# Nanobody design against an IS110-like transposase domain

The target is the transposase IS110-like N-terminal domain-containing protein from Actinomycetes.

Target sequence: MFYVGIDVHRKRSQVAVIDQDGQVLANRNVPNGVEPILKVIGGLPPGTPAASGAAYGTSWLVELLEDYGFAPHLVHPSRCKVIASARLKNDKAGAAILGQLLRADLLPEA

Starting nanobody, numbered sequentially along the chain: QVQLQESGGGLVQAGGSLRLSCAASGGTDSIDQMGWFRQAPGKEREFVAASLWSADKTYYADSVRGRFTISRDNAKNTVYLEMNSLKPEDTAVYYCAAREGFSPDYSVASEYDFWGQGTQVTVSS

Co-folded model of the target and the binder:
């Protein structure tokens, strides 16, 4: 079982892949877009859950995730100080916390 | 574009050891998974070992488990295959391979996008 955390920024996204034991298997900064995201997560099984922020302008990511068989889980930005704090530390922490909260069934979904 | 260069192959007697190196260059920031495959004359290419770039996860074919060790040096963008207790059956061309992203199908050659030219390992009896 794998878990994906995607922290979308204006031009780029940070993408983390986490296994069922919480080990970070990949954590990459990529340009926004279908191909760059799929280069990181495209090898994962169908149904793999993926967490991202429910931010304005992220509909392209939800469509990508659904089109390629992932299960999108969206976070309401105002409900998670842990995510906000991790994002302030650095990009890798922001993506990783999304995936870890998803893995632990602690993600405060929108 | 990612380029892979293997080195360290050669002729060795049964029971001996060799260490293969695979140096990666060109766009390596995108590489998350590396592996070693081998192909003996008249046989299909087979999986040997794989390593993740960002995690202490390694995988081995059953035929080499306990004898071969894959390791990496991220500062040099290099992956190694330390081969001990070599047998004539290990004679093959050894290929280094790499992919962007993680795949749980680490033993499947078609999952890897970048390949080296190969290095010959010959184990005499």
């Amino acid at each position: 079982m794998f878990y994906v955390g995607i922290d979308v920024h204006r031009k780029r996204s940070q993408v983390a892949v986490i296994d069922q034991d919480g080990q970070v298997l990949a954590n990459r900064n990529v340009p926004n877009g279908v191909e760059p995201i799929l280069k990181v997560i495209g090898g994962l099984p169908p149904g793999t859950p993926a967490a991202s922020g429910a931010a304005y302008g992220t509909s392209w990511l939800v469509e990508l995730l659904e089109d390629y068989g992932f299960a999108p889980h969206l976070v309401h930005p105002s409900r998670c100080k842990v995510i906000a704090s991790a994002r302030l530390k650095n990009d890798k922490a922001g993506a990783a916390i999304l995936g870890q909260l998803l893995r632990a069934d602690l993600l405060p979904e929108a | 574009q990612v380029q892979l260069q293997e080195s360290g192959g050669g002729l060795v007697q049964a029971g001996g050891s060799l260490r293969l190196s695979c140096a990666a260059s060109g766009g390596t920031d995108s590489i998350d998974q590396m592996g070693w495959f081998r192909q003996a004359p008249g046989k299909e290419r087979e999986f040997v070992a794989a390593s993740l770039w960002s995690a202490d996860k390694t995988y081995y074919a059953d035929s080499v488990r306990g004898r071969f060790t894959i390791s990496r040096d991220n500062a040099k963008n290099t992956v190694y295959l330390e081969m001990n207790s070599l047998k004539p059956e290990d004679t093959a061309v050894y290929y280094c391979a790499a992919r962007e992203g993680f795949s749980p199908d680490y033993s499947v050659a078609s999952e890897y996008d970048f390949w080296g030219q190969g290095t010959q390992v010959t184990v005499s009896s």

Every structure and binding effect described here is computed rather than measured.

## Trial 1

The starting nanobody is the first template. The replacement p.Asp56Gly alters a CDR2 residue that grazes the target's Gln23. Predicted binding is weaker, and the template stays. The variant has no reliable pose, and so faint a contact does not explain the loss; glycine may make the loop too flexible.

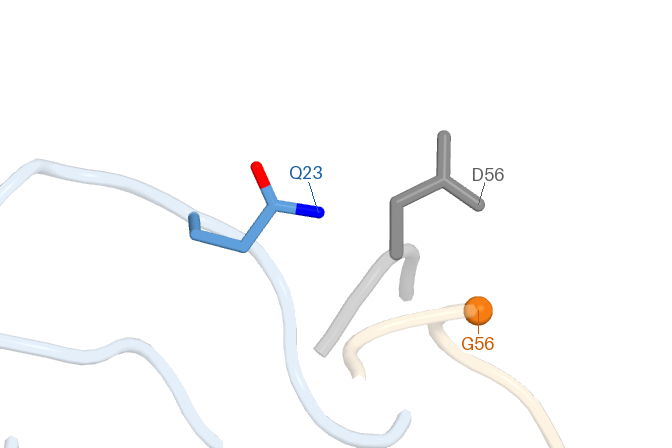
The site of p.Asp56Gly near target Gln23, with the old side chain in gray, the new residue in orange and the target in blue. Only one of the repeated predictions is pictured each time, with dashes for its possible hydrogen bonds; the description keeps to bonds found in a majority of the models.

## Trial 2

In CDR3, p.Ser103Thr and p.Pro104Val come together. Ser103 brushes the target's Gly43, while Pro104 rests against its Phe2 and Pro45. Computed binding goes up, and this variant becomes the template.

Thr103 sits more fully against Gly43. Val104 keeps the hydrophobic contacts and adds a backbone-to-backbone hydrogen bond with Gly43, plausibly because valine has the amide hydrogen that proline lacks. Either replacement could contribute to the gain.

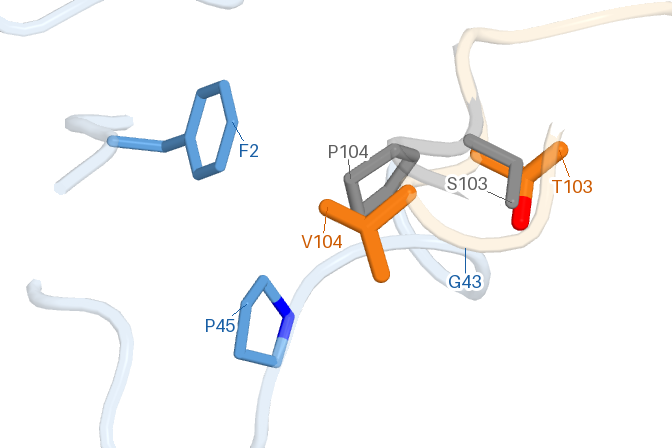
The replacements p.Pro104Val and p.Ser103Thr with target Phe2, Gly43 and Pro45.

## Trial 3

The CDR3 pair p.Arg99Ser and p.Phe102Arg changes an arginine that skims target Gly43 and a phenylalanine nestled against target Phe2, Leu25 and Leu44. Predicted binding is much weaker, so the template is kept. No dependable pose emerges. Putting a charge into that hydrophobic patch is a likely cost, though losing Arg99 may matter too.

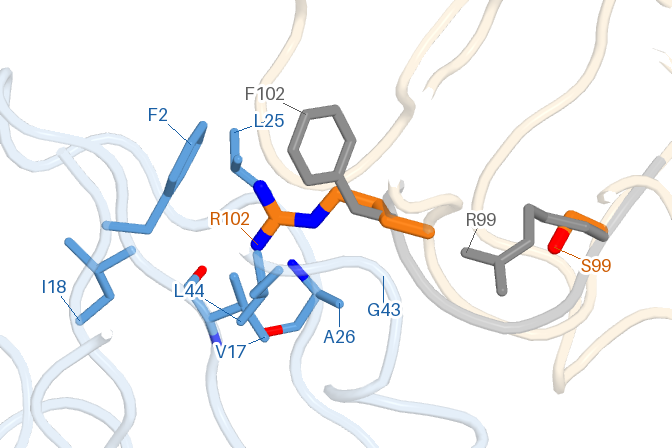
The replacements p.Phe102Arg and p.Arg99Ser, laid onto the template's pose near target Phe2, Leu25, Gly43 and Leu44.

## Trial 4

This trial combines p.Ser54Glu in CDR2 with p.Asp105Arg in CDR3. Ser54 lightly touches the target's Val24 and Leu25, and Asp105 has no consistent partner. The pair is expected to enhance affinity and is carried into the template.

Glu54 makes no lasting target contact, while Arg105 just reaches Gly42 and Gly43. Arginine may suit the backbone carbonyls where the target's helix ends, but these contacts are faint and neither replacement is tested alone.

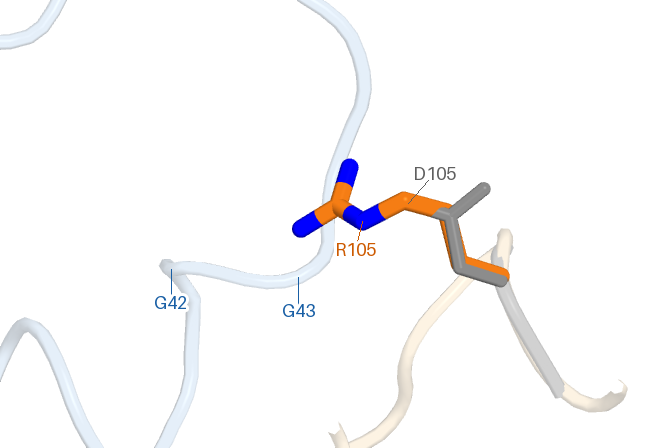
The replacement p.Asp105Arg with target Gly42 and Gly43.

## Trial 5

Here p.Ala55Leu accompanies p.Thr103Ser. Ala55 in CDR2 lies against target Gln23 and Leu25, and Thr103 against target Gly43. Computed binding goes down sharply, leaving the template unchanged. The variant cannot be placed with confidence. Since the starting design accommodates Ser103, crowding by the larger Leu55 is a reasonable but untested explanation.

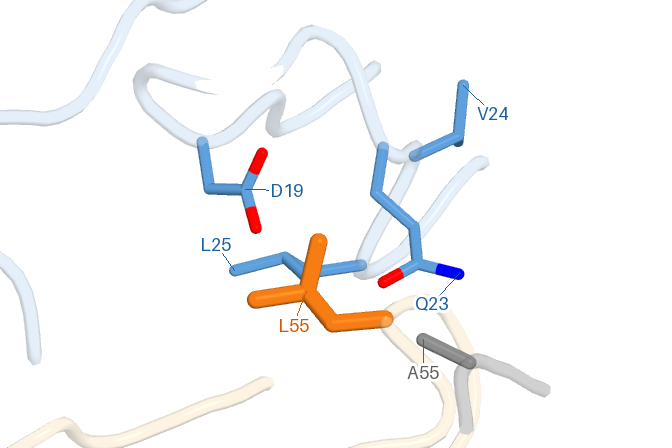
The replacement p.Ala55Leu, laid onto the template's pose beside target Asp19, Gln23, Val24 and Leu25.

## Trial 6

The replacement p.Val108Arg changes a CDR3 residue with no persistent target contact. It is predicted to be neutral and is not adopted. Arg108 also stays clear of the target, which probably explains the tolerance. A backbone hydrogen bond between the binder's Ser30 and target Arg28 disappears without evident cost.

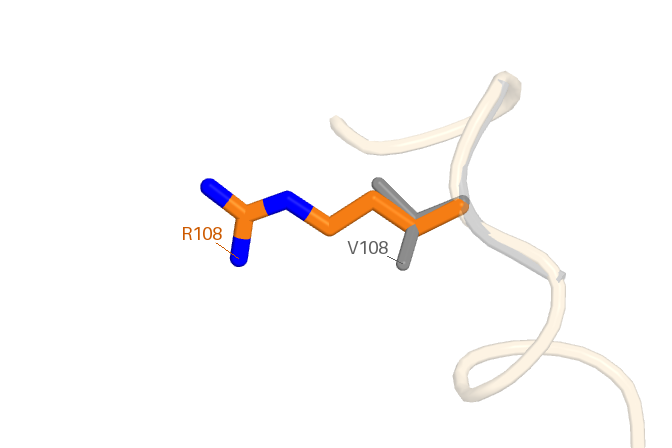
The replacement p.Val108Arg, with no target residue close enough to be drawn.

## Trial 7

With p.Val104Ser, a small polar residue takes over from the valine that contacts target Phe2 and Pro45 and pairs with the Gly43 backbone. The change is expected to reduce affinity, so Val104 stays.

Ser104 keeps these contacts and even adds a side-chain hydrogen bond to the Gly43 backbone. That bond apparently does not repay the loss of nonpolar surface against the two rings, or the cost of taking a hydroxyl out of water.

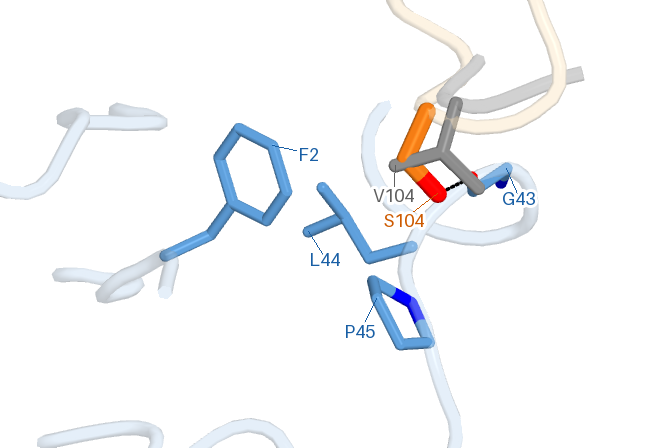
The replacement p.Val104Ser among target Phe2, Gly43, Leu44 and Pro45.

## Trial 8

The replacement p.Phe102Leu puts an aliphatic side chain where the binder's ring meets target Phe2, Leu25 and Leu44. Predicted binding is weaker, and the template retains Phe102. Leu102 still touches Leu25 but trades Phe2 and Leu44 for Val17 and Ala26. Hydrophobicity alone seems insufficient: the patch probably needs the reach and flat face of the ring.

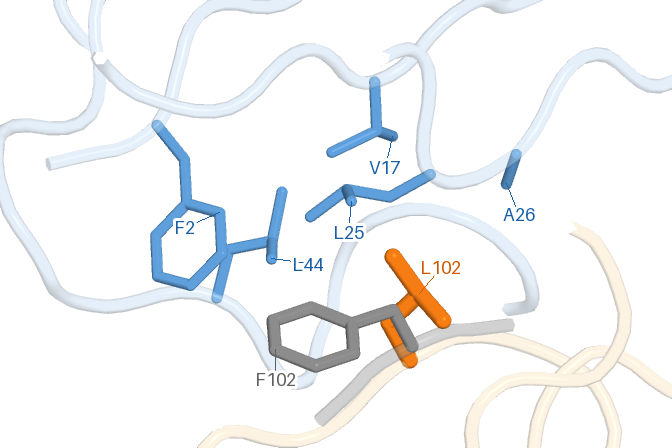
The replacement p.Phe102Leu with target Phe2, Val17, Leu25, Ala26 and Leu44.

## Trial 9

Next come p.Arg99Tyr and p.Phe102Val. Arg99 grazes target Gly42 and Gly43, and Phe102 occupies the hydrophobic patch. Together they are predicted to be strongly deleterious, and neither is kept. No trustworthy pose is found. Valine, shorter still than leucine, probably underfills the patch, although Tyr99 may share the blame.

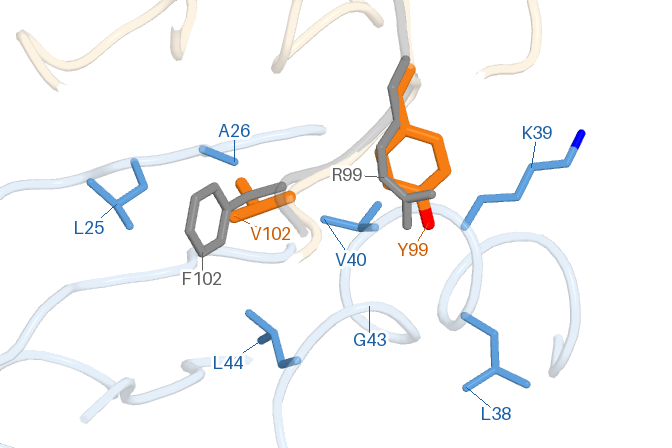
The replacements p.Phe102Val and p.Arg99Tyr near target Leu25, Lys39, Val40, Gly43 and Leu44.

## Trial 10

In CDR2, p.Leu52Val shortens a side chain that leans on the target's Leu25. Predicted binding is stronger, making this the new template.

Val52 keeps that contact, and the differences appear elsewhere. The binder's Asp32 and Glu100 gain packing against target Arg28, and its Asp56 forms a backbone hydrogen bond to Gln23. Meanwhile, Ala55 leaves Leu25, and Glu100 loses its salt bridge with target Lys39. A compact hydrophobic residue may let the loops settle more favorably against the target.

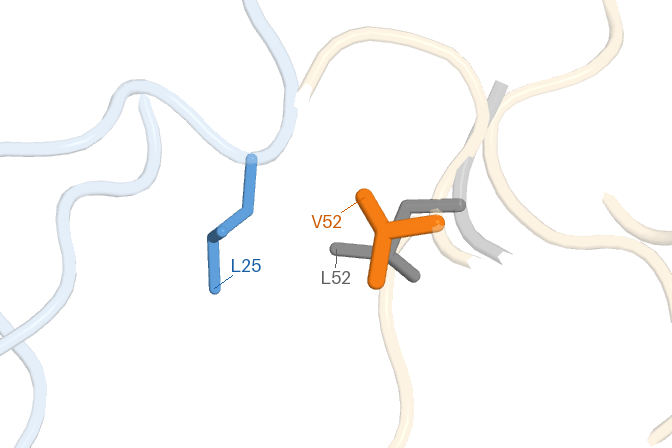
The replacement p.Leu52Val beside target Leu25.

## Trial 11

This trial pairs p.Val52Leu with p.Ala55Gly, at residues that contact target Leu25 and Gln23 respectively. Computed binding goes down steeply, and the template stands.

Leu52 still meets Leu25, but Gly55 only brushes Gln23. The binder's Lys57 loses contact with Leu25, and Glu100 regains its salt bridge to Lys39 while losing its packing there. Restoring leucine undoes the previous gain, and removing alanine's methyl group may further loosen CDR2.

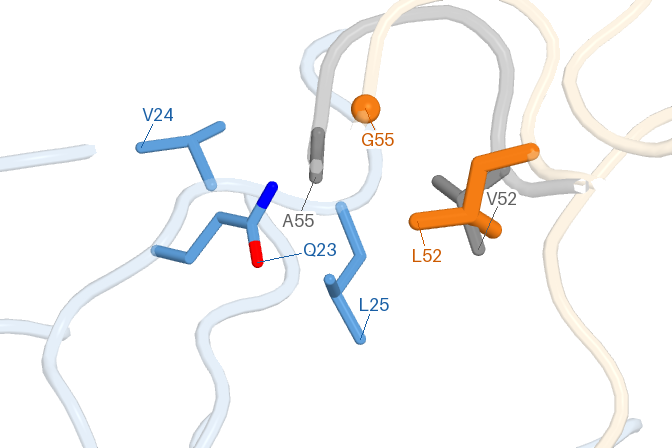
The replacements p.Ala55Gly and p.Val52Leu with target Gln23, Val24 and Leu25.

## Trial 12

The replacements are p.Ser30Lys, at a CDR1 residue skimming target Arg28, and p.Val52Ser, at the contact with target Leu25. They are expected to reduce affinity greatly and are set aside. The pose becomes uncertain. Lysine could be repelled by Arg28, and serine offers Leu25 little nonpolar surface; either might account for the result.

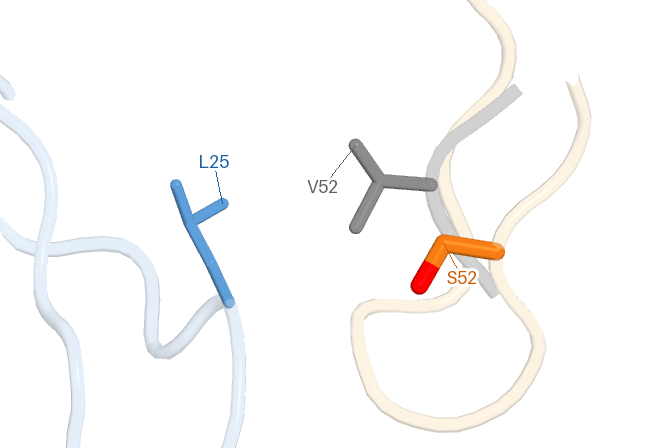
The replacement p.Val52Ser next to target Leu25.

## Trial 13

In CDR3, p.Glu100Arg joins p.Thr103Ile. Glu100 lies against the target's Arg28 and Lys39, and Thr103 against its Gly43. Predicted binding is far weaker, so the template is unchanged. The variant finds no convincing pose. Placing arginine between two basic residues is probably unfavorable, and isoleucine could also crowd the Gly43 loop.

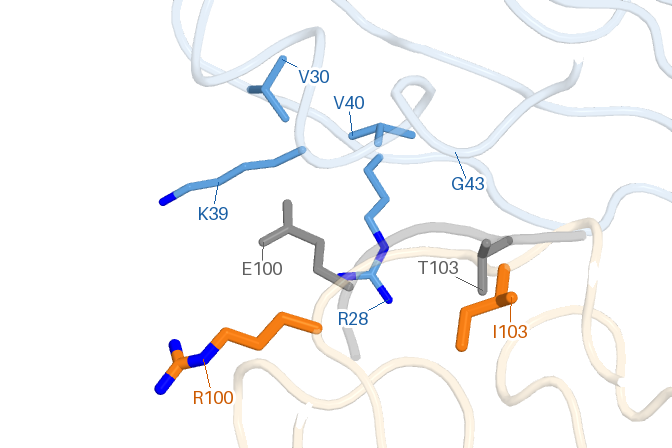
The replacements p.Glu100Arg and p.Thr103Ile near target Arg28, Lys39 and Gly43.

## Trial 14

Serine enters at two sites through p.Ile31Ser and p.Glu100Ser. Ile31 in CDR1 grazes target Arg28, while Glu100 contacts both Arg28 and Lys39. The combination is predicted to be deleterious and is dropped.

Ser31 has no stable contact, and Ser100 only just reaches Lys39. Other binder residues step in: Thr28 makes a backbone hydrogen bond to Arg28, Asp29 rests against it, and Arg99 hydrogen-bonds to the Lys39 backbone. These apparently fail to make up for the two shortened side chains and the lost negative charge.

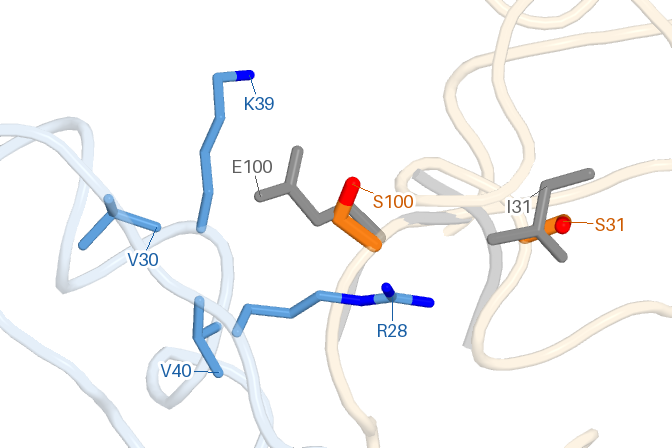
The replacements p.Glu100Ser and p.Ile31Ser with target Arg28, Val30, Lys39 and Val40.

## Trial 15

This variant carries p.Asp32Arg and p.Gly101Glu. Asp32 in CDR1 contacts target Ala26 and forms a salt bridge with Arg28; Gly101 in CDR3 passes lightly over target Lys39 and Val40. Computed binding goes down markedly, and the template holds. No reliable pose remains. Reversing the charge at 32 would turn attraction into repulsion, while glutamate at 101 may not fit against the helix.

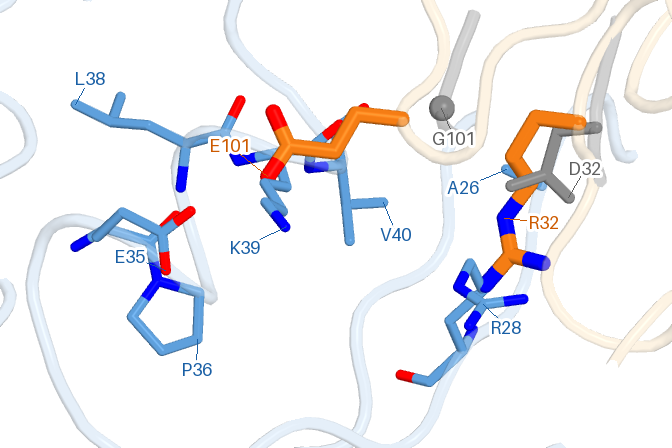
The replacements p.Asp32Arg and p.Gly101Glu, laid onto the template's pose near target Ala26, Arg28, Lys39 and Val40.

## Trial 16

With p.Gly101Pro and p.Val104Asn, the glycine beside the target's helix changes along with the valine at target Phe2, Gly43 and Pro45. The pair is predicted to be highly deleterious and is not retained. The binder's placement is uncertain. Proline could distort CDR3, and asparagine brings a polar group to a site where serine already fared poorly.

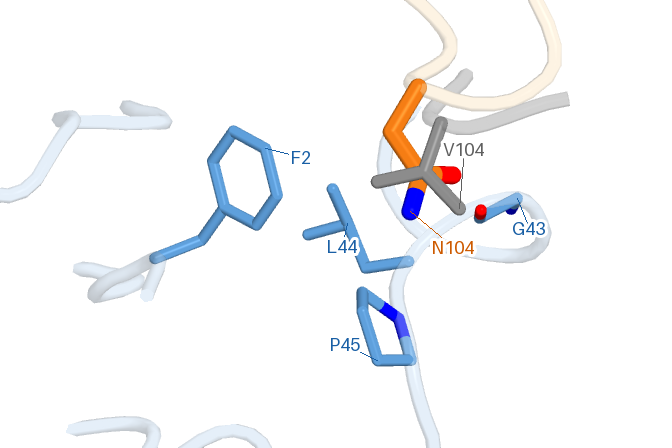
The replacement p.Val104Asn with target Phe2, Gly43, Leu44 and Pro45.

## Trial 17

The replacement p.Phe102Leu returns, now in the template containing Val52, where Phe102 still meets target Phe2, Leu25 and Leu44. This time predicted binding is much weaker, and phenylalanine stays.

Leu102 contacts only Val17 and Leu25, and the binder's Glu100 loses its packing against Arg28 and Lys39. The ring may therefore both fill the patch and hold the neighboring stretch of CDR3 in place.

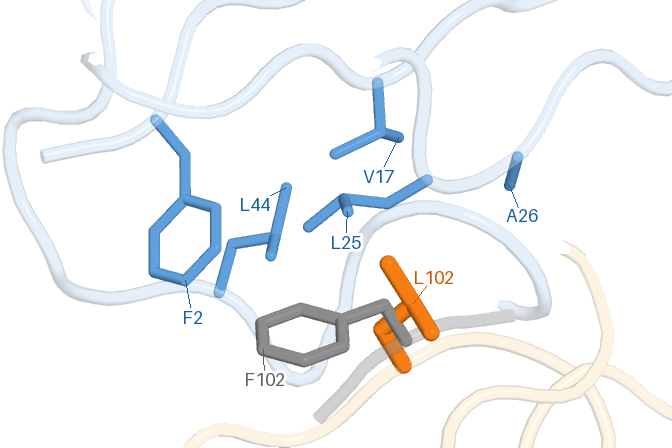
The replacement p.Phe102Leu among target Phe2, Val17, Leu25, Ala26 and Leu44.

## Trial 18

Larger hydrophobic residues arrive with p.Gly101Leu and p.Val104Phe. Gly101 skims target Lys39 and Val40, while Val104 touches Phe2 and Pro45 and bonds to Gly43. A large reduction in affinity is expected, so the template is kept. There is no dependable pose to inspect, but extra bulk at either site could push CDR3 away from the target.

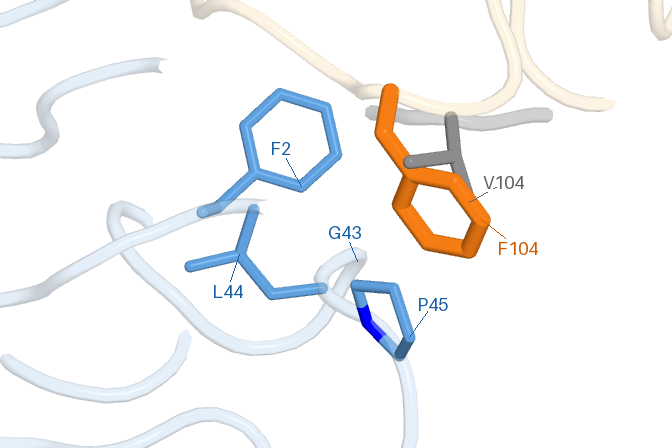
The replacement p.Val104Phe beside target Phe2, Gly43, Leu44 and Pro45.

## Trial 19

The replacements p.Gly101Lys and p.Val104Thr again alter the glycine near target Lys39 and the valine against target Phe2 and Pro45. Computed binding goes down a long way, and neither is carried forward. The variant has no credible pose. Lysine adds bulk and a like charge near Lys39, while threonine keeps valine's shape but swaps a methyl for a hydroxyl. Their effects cannot be separated.

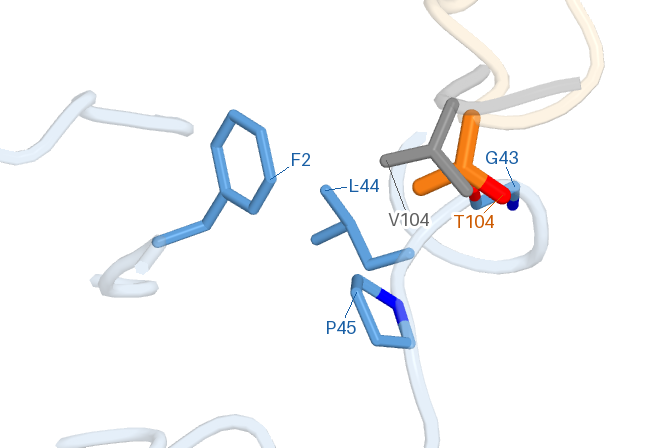
The replacement p.Val104Thr, laid onto the template's pose near target Phe2, Gly43, Leu44 and Pro45.

## The final design

The best design is the template from trial 10, carrying p.Leu52Val, p.Ser54Glu, p.Ser103Thr, p.Pro104Val and p.Asp105Arg. Its predicted binding is far stronger than that of the starting nanobody, and its interface is modelled with confidence.

Final sequence: QVQLQESGGGLVQAGGSLRLSCAASGGTDSIDQMGWFRQAPGKEREFVAASVWEADKTYYADSVRGRFTISRDNAKNTVYLEMNSLKPEDTAVYYCAAREGFTVRYSVASEYDFWGQGTQVTVSS

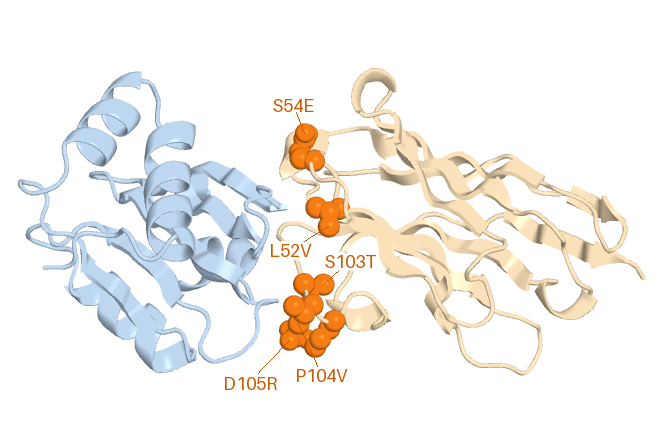
The whole final complex, with the target in pale blue, the binder in pale orange and side chains that differ from the start as orange spheres.

## What the predictions favor

In CDR3, the predictions favor an aromatic ring at 102, where phenylalanine spans the target's Phe2, Leu25 and Leu44. At 104 they favor a compact nonpolar residue that can meet Phe2 and Pro45 while hydrogen-bonding to Gly43 through its backbone. Thr103 also rests on Gly43, and Arg105 bonds to the Gly42 backbone in the final model, though neither residue's benefit is isolated.

In CDR2, they favor small hydrophobic side chains: Val52 against target Leu25 and Ala55 against Gln23. Asp56 is worth keeping, as is Lys57 for its modelled salt bridge with target Asp19.

Near the target's basic Arg28 and Lys39, they favor acidic residues at binder positions 32 and 100, with the Asp29 backbone also bonding to Arg28. Glycine is the safest choice at 101, although it is only ever replaced alongside another residue.

The clearest changes to avoid are shrinking Phe102, making 104 polar and putting glycine at 56. Paired replacements also argue, less directly, against positive charges facing Arg28 or Lys39 and against added bulk at 55, 101 or 104.